# Shaping a minibinder against a STAS/SEC14 domain protein

How can a small binder cover a surface that mixes oily side chains, exposed backbone and charges of both signs? Burying nonpolar groups is generally favourable, but every polar group taken out of water needs a new partner. That is the problem posed by this site on a STAS/SEC14 domain-containing protein from Candidatus Lokiarchaeota.

Target sequence: MYKIEKIGEFHFYLKVLGTFPPSVAERFIEDFNEKTNQLEKFSVIIDGLDFILLNLKSFEIILDFLKKNNERLVRSSYIVADNPVLNTEIQFLLDRAESPKRKLVNNFDEAKEWIGIEKIVIKKDQ

The binder has 65 residues and meets the target with two helices.

Starting binder: SNLEGLSPKERVEEIKKRKREIKEDQKIYKILRKLTKKHIKSPKLRKVYLDWISEQQEELKKRAQ

Predicted structure:
């Protein structure tokens, strides 16, 4: 599952949960593109604290999507649980995406510093 | 797959690329399995990861045939 929240004029907060199957990855891409198509550039914080693993097919889908957006991306930060397995998979994804603008960080303070914002405002579901 | 519509040379290069990617992915899932066994202390979480990793390794075997 995922959530996409706009947290600034060009800044987005993405929450990702679970294993992110291929159908969910495809829906996420469509949803993200719809929310960002009018923008020339954007920055993203990816909150993966409740994320488990990307399966092989989803990894391939997401990697292609990241590469296609490398020019429009200003910066992105990825936060995951303190879990060496997940950190290794995500770092491998970012290495394959071939962009210095994408960074795996340890916490929200580092995430905010990397993308250049002071606060993160997230709308909560009731 | 995306092989139809490629020249013979382009087909050869695409097949080579796919084989390299399968081998790279196989290496990653072997590393993830070792890290899971070494670092994941919760029996429930460890089983979730190991089962998931095994599913991906089986899929990669099918692709590699």
């Amino acid at each position: 599952m995922y959530k996409i929240e706009k947290i600034g004029e060009f800044h987005f907060y993405l929450k990702v949960l679970g294993t992110f199957p291929p159908s969910v990855a495809e829906r996420f891409i469509e949803d993200f593109n719809e929310k960002t198509n009018q923008l020339e550039k954007f920055s993203v914080i990816i909150d993966g604290l409740d994320f488990i693993l990307l399966n092989l097919k989803s990894f391939e889908i997401i990697l292609d999507f990241l590469k296609k957006n490398n020019e429009r991306l200003v910066r992105s930060s990825y936060i995951v649980a303190d879990n060496p397995v997940l950190n290794t998979e995500i770092q491998f994804l970012l290495d394959r995406a071939e962009s210095p603008k994408r960074k795996l960080v340890n916490n929200f303070d580092e995430a905010k510093e990397w993308i250049g914002i002071e606060k993160i405002v997230i709308k909560k579901d009731q | 797959s995306n092989l139809e519509g490629l020249s013979p040379k382009e087909r050869v290069e695409e097949i080579k690329k796919r084989k390299r990617e399968i081998k790279e992915d196989q290496k990653i899932y072997k590393i993830l399995r070792k890290l899971t066994k070494k670092h994941i202390k919760s029996p429930k979480l460890r089983k979730v990861y190991l089962d998931w990793i095994s599913e991906q390794q089986e899929e990669l075997k099918k692709r590699a045939q």

All structures and binding effects described here are computed, and none has been measured. Each trial compares one change with the parent sequence, meaning the best design up to that point.

## The end of helix 2

Assume R to M at position 63 is introduced. Is binding to the target predicted to drop?

Prediction: No, it stays about level. Near the end of helix 2, binder R63 rests against target L56 and forms a salt bridge with target E60. Methionine has no charge to offer and only grazes that leucine, so the salt bridge seems to add little. The parent sequence keeps R63.

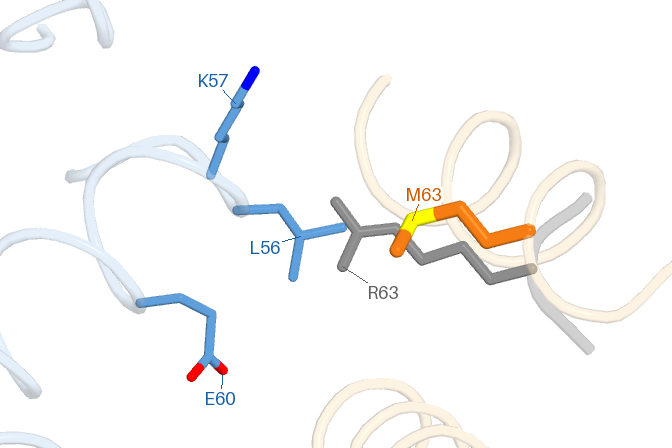
R to M at binder position 63, with the old side chain gray, the new one orange, and target L56, K57 and E60 blue. In every panel, a dashed line is a polar contact in that particular model; the text follows the consensus of the predictions, so the two can differ.

What does L to P at position 60 mean for target engagement?

Prediction: Probably weaker engagement. Binder L60 lies against target L56, whereas the proline variant cannot be placed reliably on the target. Proline lacks the backbone NH that a helix uses for hydrogen bonding, so it may distort helix 2. Leucine stays.

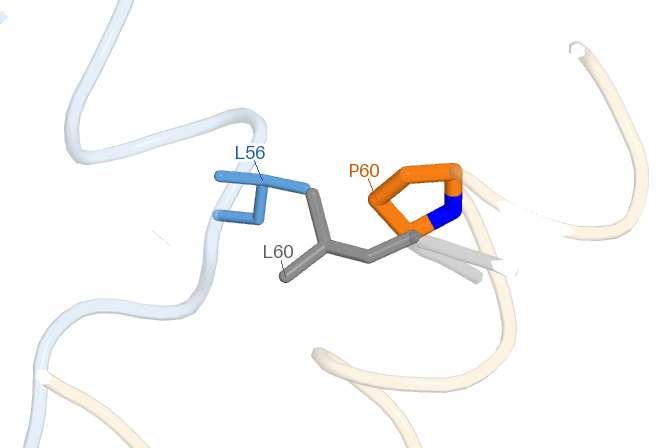
L to P at binder position 60, overlaid on the parent sequence's pose beside target L56.

## Helix 1 and the N-terminus

How would you characterise the impact of L to Y at position 32 on the bound state?

Prediction: The bound state is strongly destabilised. Binder L32, on helix 1, nestles among target V85, T88 and E89. The variant yields no trustworthy bound structure, so the cause is uncertain, but tyrosine's hydroxyl may find neither room nor a partner here. The change is not kept.

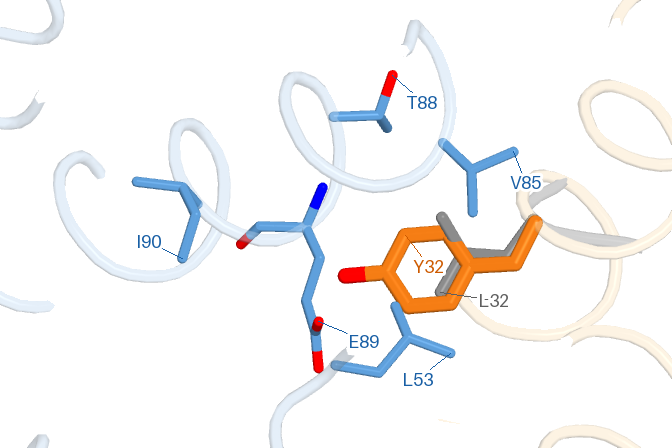
L to Y at binder position 32, overlaid on the parent sequence's pose with target L53, V85, T88, E89 and I90.

Suppose D to M at position 25 is introduced. Is binding predicted to drop?

Prediction: No, it rises by a large margin. Binder D25, on helix 1, touches target L56 and pairs with target R96, but it also holds a negative charge close to target E60. Methionine gives up the salt bridge and lies against target L56 and F59. Relief of charge repulsion is a likely reason for the gain, although this trial alone cannot separate that from the new nonpolar contact. M25 becomes part of the parent sequence.

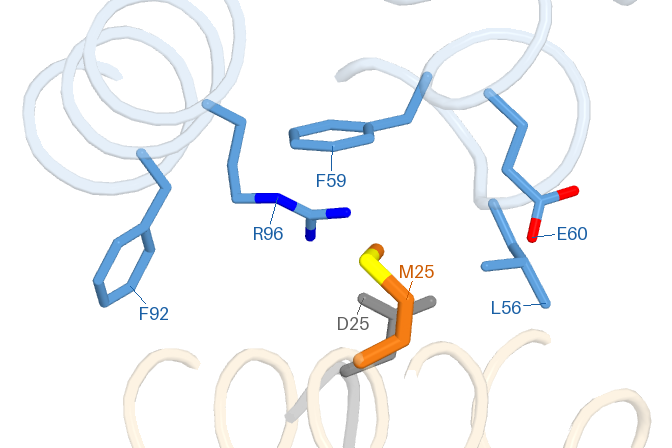
D to M at binder position 25, with target L56, F59, E60, F92 and R96.

What follows for target engagement from E to G at position 21?

Prediction: Probably no change in engagement. In the current parent sequence, binder E21 on helix 1 only brushes target R96, and glycine makes no lasting contact at all. There appears to be little to lose here, and E21 remains.

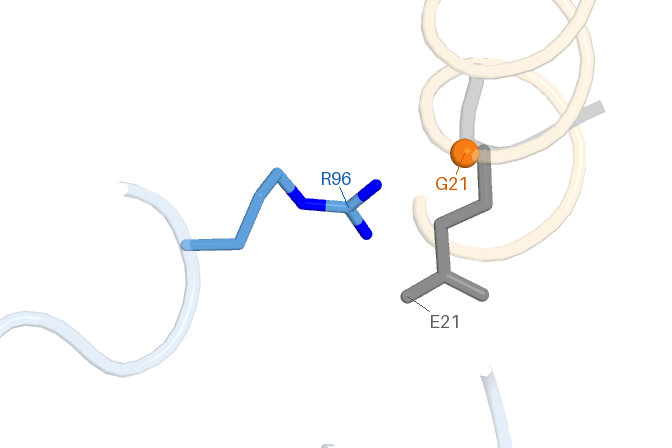
E to G at binder position 21, with target R96.

How does H to N at position 39 affect the bound state?

Prediction: The bound state is essentially unaltered. Binder H39, at the end of helix 1, leans on target P84, and the smaller asparagine does the same. This contact apparently does not require a ring. The parent sequence retains histidine.

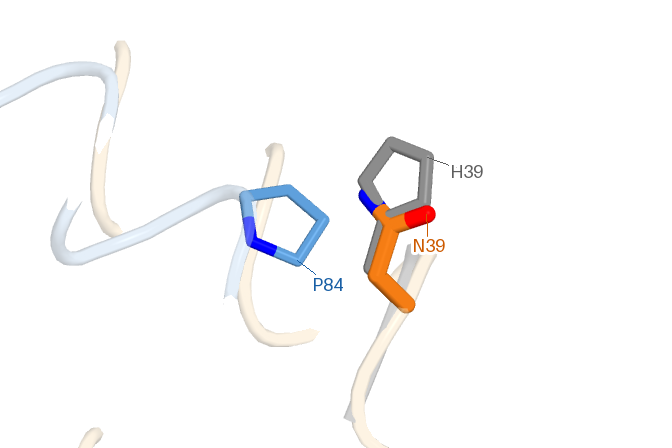
H to N at binder position 39, with target P84.

Assume S to Q at position 1 is introduced. Is binding expected to fall?

Prediction: No, it holds about level. The binder's first residue sits in a loop, where neither serine nor glutamine keeps up any contact with the target. Exchanging two polar residues away from the interface plausibly matters little, and S1 stays.

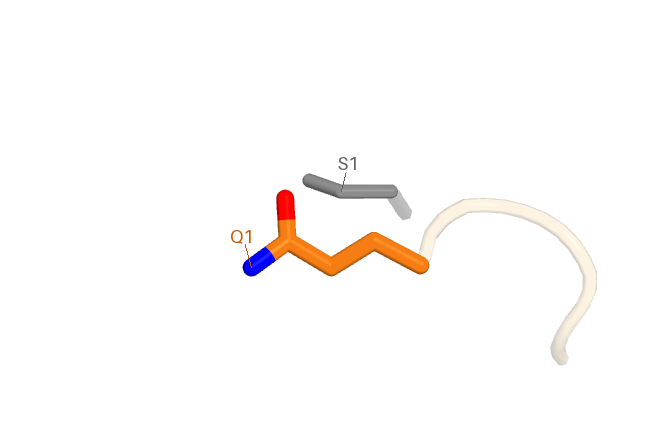
S to Q at binder position 1, with no target residue near enough to draw.

What is the consequence of E to N at position 24 for target engagement?

Prediction: Engagement is probably much the same. Binder E24, on helix 1, lies along target R96 and forms a salt bridge with it, while the shorter, neutral asparagine hardly reaches it. Water competes well for charged groups at a protein surface, which may explain why this pair is dispensable. The change is not carried forward.

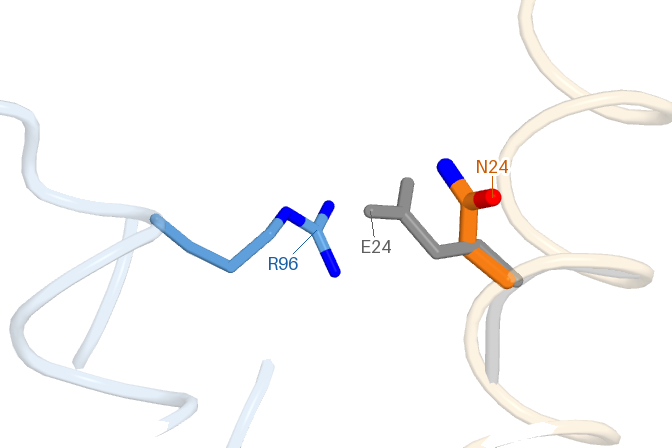
E to N at binder position 24, with target R96.

## Around target L56

How would you describe the effect of L to Y at position 60 on the bound state?

Prediction: The bound state is greatly destabilised. Like the binder's leucine, tyrosine contacts target L56, and it adds a hydrogen bond to target E60. These contacts do not explain the loss, which shows that an extra modelled hydrogen bond is no guarantee of a better design. L60 is retained.

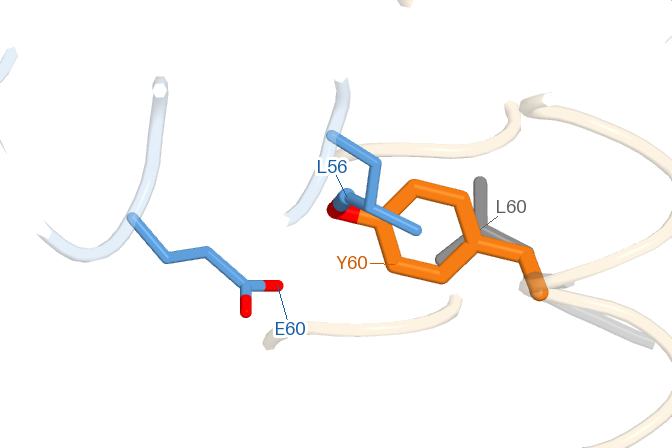
L to Y at binder position 60, with target L56 and E60.

Suppose Q to L at position 56 is introduced. Is binding to the target predicted to drop?

Prediction: Yes, it drops sharply. Binder Q56, on helix 2, sits against target N55 and hydrogen bonds to the backbone of target L56. Leucine touches both residues, but its side chain cannot make that bond. Binder Y29 also loses its packing and its backbone hydrogen bond with target L56, although binder E21 gains a salt bridge to target R96. The likely cost is a stretch of target backbone covered over without polar partners. The parent sequence is unchanged.

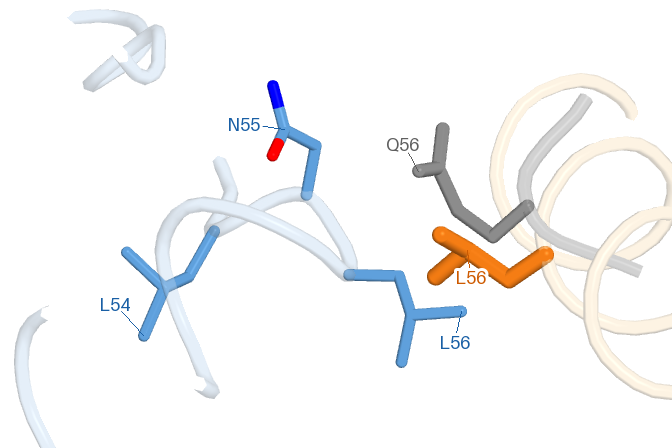
Q to L at binder position 56, with target L54, N55 and L56.

What does M to N at position 25 do to target engagement?

Prediction: Probably very little. Asparagine keeps the binder's contact with target L56, loses the one with target F59, and hydrogen bonds to target R96. Elsewhere, binder Y49 gains a hydrogen bond to the backbone of target I52. Asparagine is close to aspartate in shape yet fares about as well as methionine, which suggests that the earlier gain comes mainly from removing the negative charge near target E60. M25 stays in place.

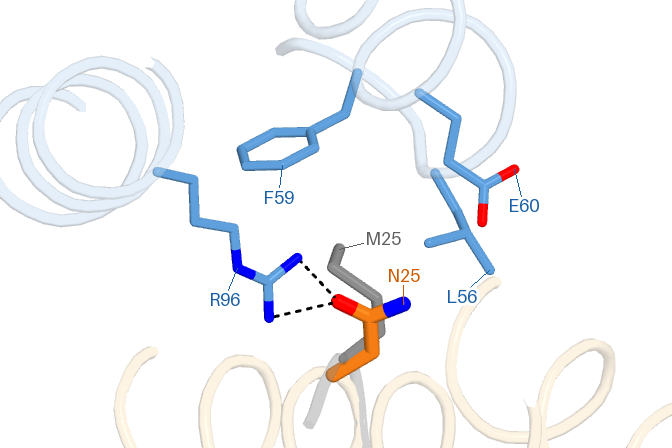
M to N at binder position 25, with target L56, F59, E60 and R96.

## Along the target helix from V85 to R96

What is the impact of E to D at position 21 on the bound state?

Prediction: The bound state is about as stable as before. Binder E21 makes only glancing contact with target R96, whereas aspartate forms a salt bridge with it. Glutamate, glycine and aspartate all fare alike, so this position seems to contribute little. The parent sequence keeps E21.

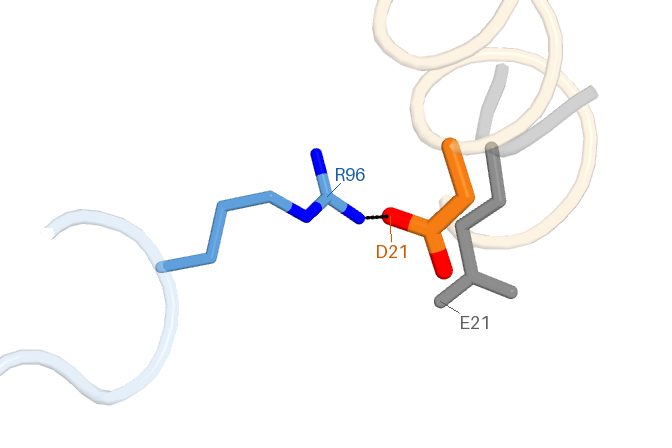
E to D at binder position 21, with target R96.

Assume L to F at position 32 is introduced. Is binding predicted to weaken?

Prediction: No, it remains about level. Phenylalanine takes over the binder leucine's contacts with target V85, T88 and E89. In addition, binder M25 reaches target F92, and binder Y49 hydrogen bonds to the backbone of target I52. An aromatic ring can evidently fit, which points to the hydroxyl as tyrosine's likely problem. With no clear gain, L32 stays.

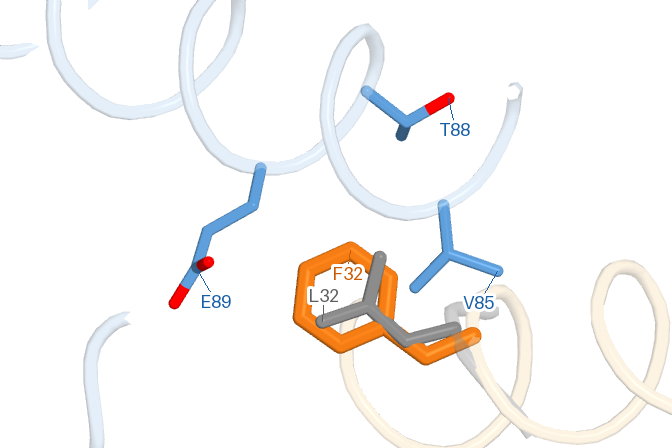
L to F at binder position 32, with target V85, T88 and E89.

What consequence does L to A at position 32 have for target engagement?

Prediction: Probably weaker engagement. Where binder L32 spans target V85, T88 and E89, alanine just skims V85. The effects spread along helix 1: binder L35 loses touch with target T88, and binder Y29 loses its hydrogen bond to the backbone of target L56. Binder E24 trades its salt bridge with target R96 for contact with target F92, while binder E21 settles against R96 and pairs with it. A large nonpolar side chain seems necessary to seat this helix well, and the change is dropped.

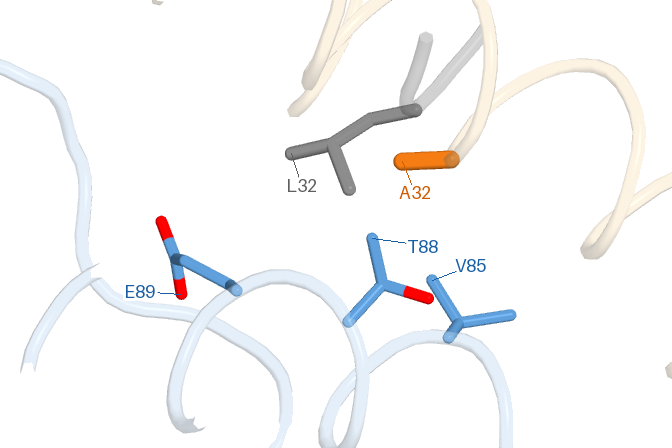
L to A at binder position 32, with target V85, T88 and E89.

How would you characterise the effect of E to Y at position 24 on the bound state?

Prediction: Its stability is essentially unaltered. Tyrosine lies against target R96 as binder E24 does, but without the salt bridge. Together with the asparagine trial, this suggests that the position needs neither a charge nor a particular size. E24 remains.

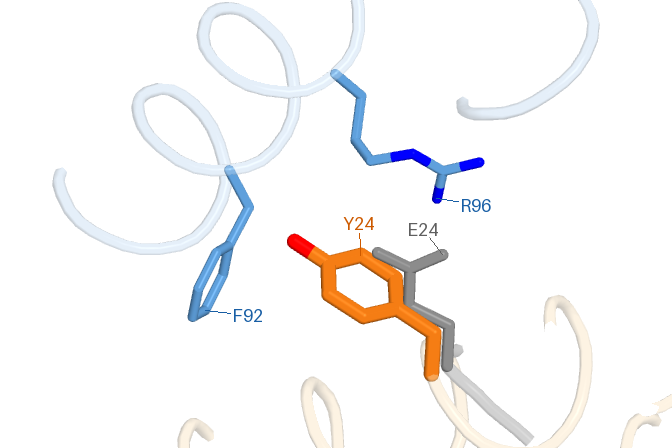
E to Y at binder position 24, with target F92 and R96.

## The target backbone from L54 to L56

Suppose Q to S at position 56 is introduced. Is binding to the target predicted to drop?

Prediction: No, it rises by a large margin. Serine preserves the hydrogen bond that binder Q56 makes to the backbone of target L56, and it sits against that leucine instead of target N55. Binder Y29 gains a hydrogen bond to the backbone of target L54, binder M25 reaches target F92, and binder E21 forms a salt bridge with target R96. A shorter side chain that still satisfies the backbone may let both helices settle more snugly, a combination that neither glutamine nor leucine offers. S56 is carried forward.

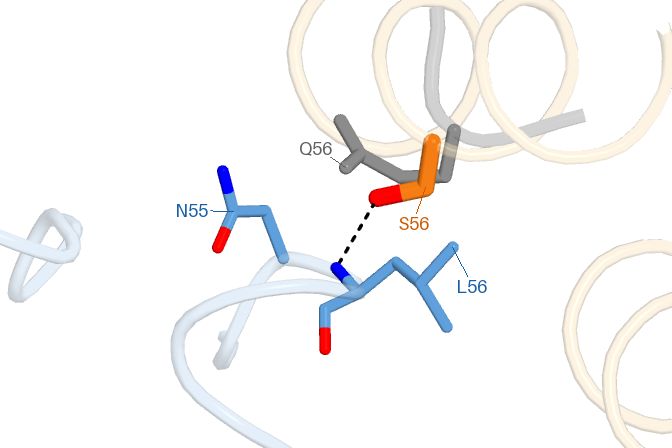
Q to S at binder position 56, with target N55 and L56.

## The whole interface

The best design combines D to M at position 25 with Q to S at position 56. It is predicted to bind far better than the starting binder, and its interface is modelled with confidence.

Final binder: SNLEGLSPKERVEEIKKRKREIKEMQKIYKILRKLTKKHIKSPKLRKVYLDWISESQEELKKRAQ

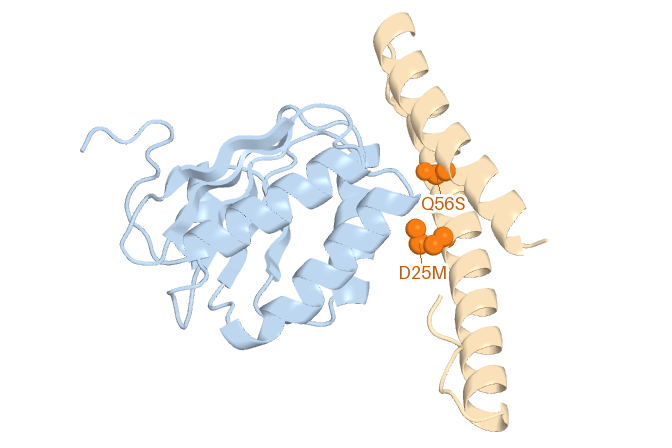
The final complex, with the target pale blue, the binder pale orange, and the changed binder side chains, M25 and S56, as orange spheres.

The predictions favour a binder that covers the target's nonpolar patches while giving its exposed backbone polar partners. Binder position 56 does best with a small hydrogen-bonding side chain, serine, which works alongside binder Y29 on the backbone of target L54 to L56. Position 25 favours an uncharged residue, either methionine or asparagine. Position 32 calls for a large nonpolar one, leucine or phenylalanine, against target V85, T88 and E89, and position 60 favours leucine against target L56. Binder Y49 and W52 cover the target loop around L53, and binder I28 meets target F92, though these three and Y29 are untested.

The predictions argue against aspartate at binder position 25, leucine at 56, alanine or tyrosine at 32, and proline or tyrosine at 60. Positions 1, 21, 24, 39 and 63 tolerate each single change tried, which suggests that individual salt bridges at the rim matter less than close packing, a satisfied backbone and keeping negative charge away from target E60.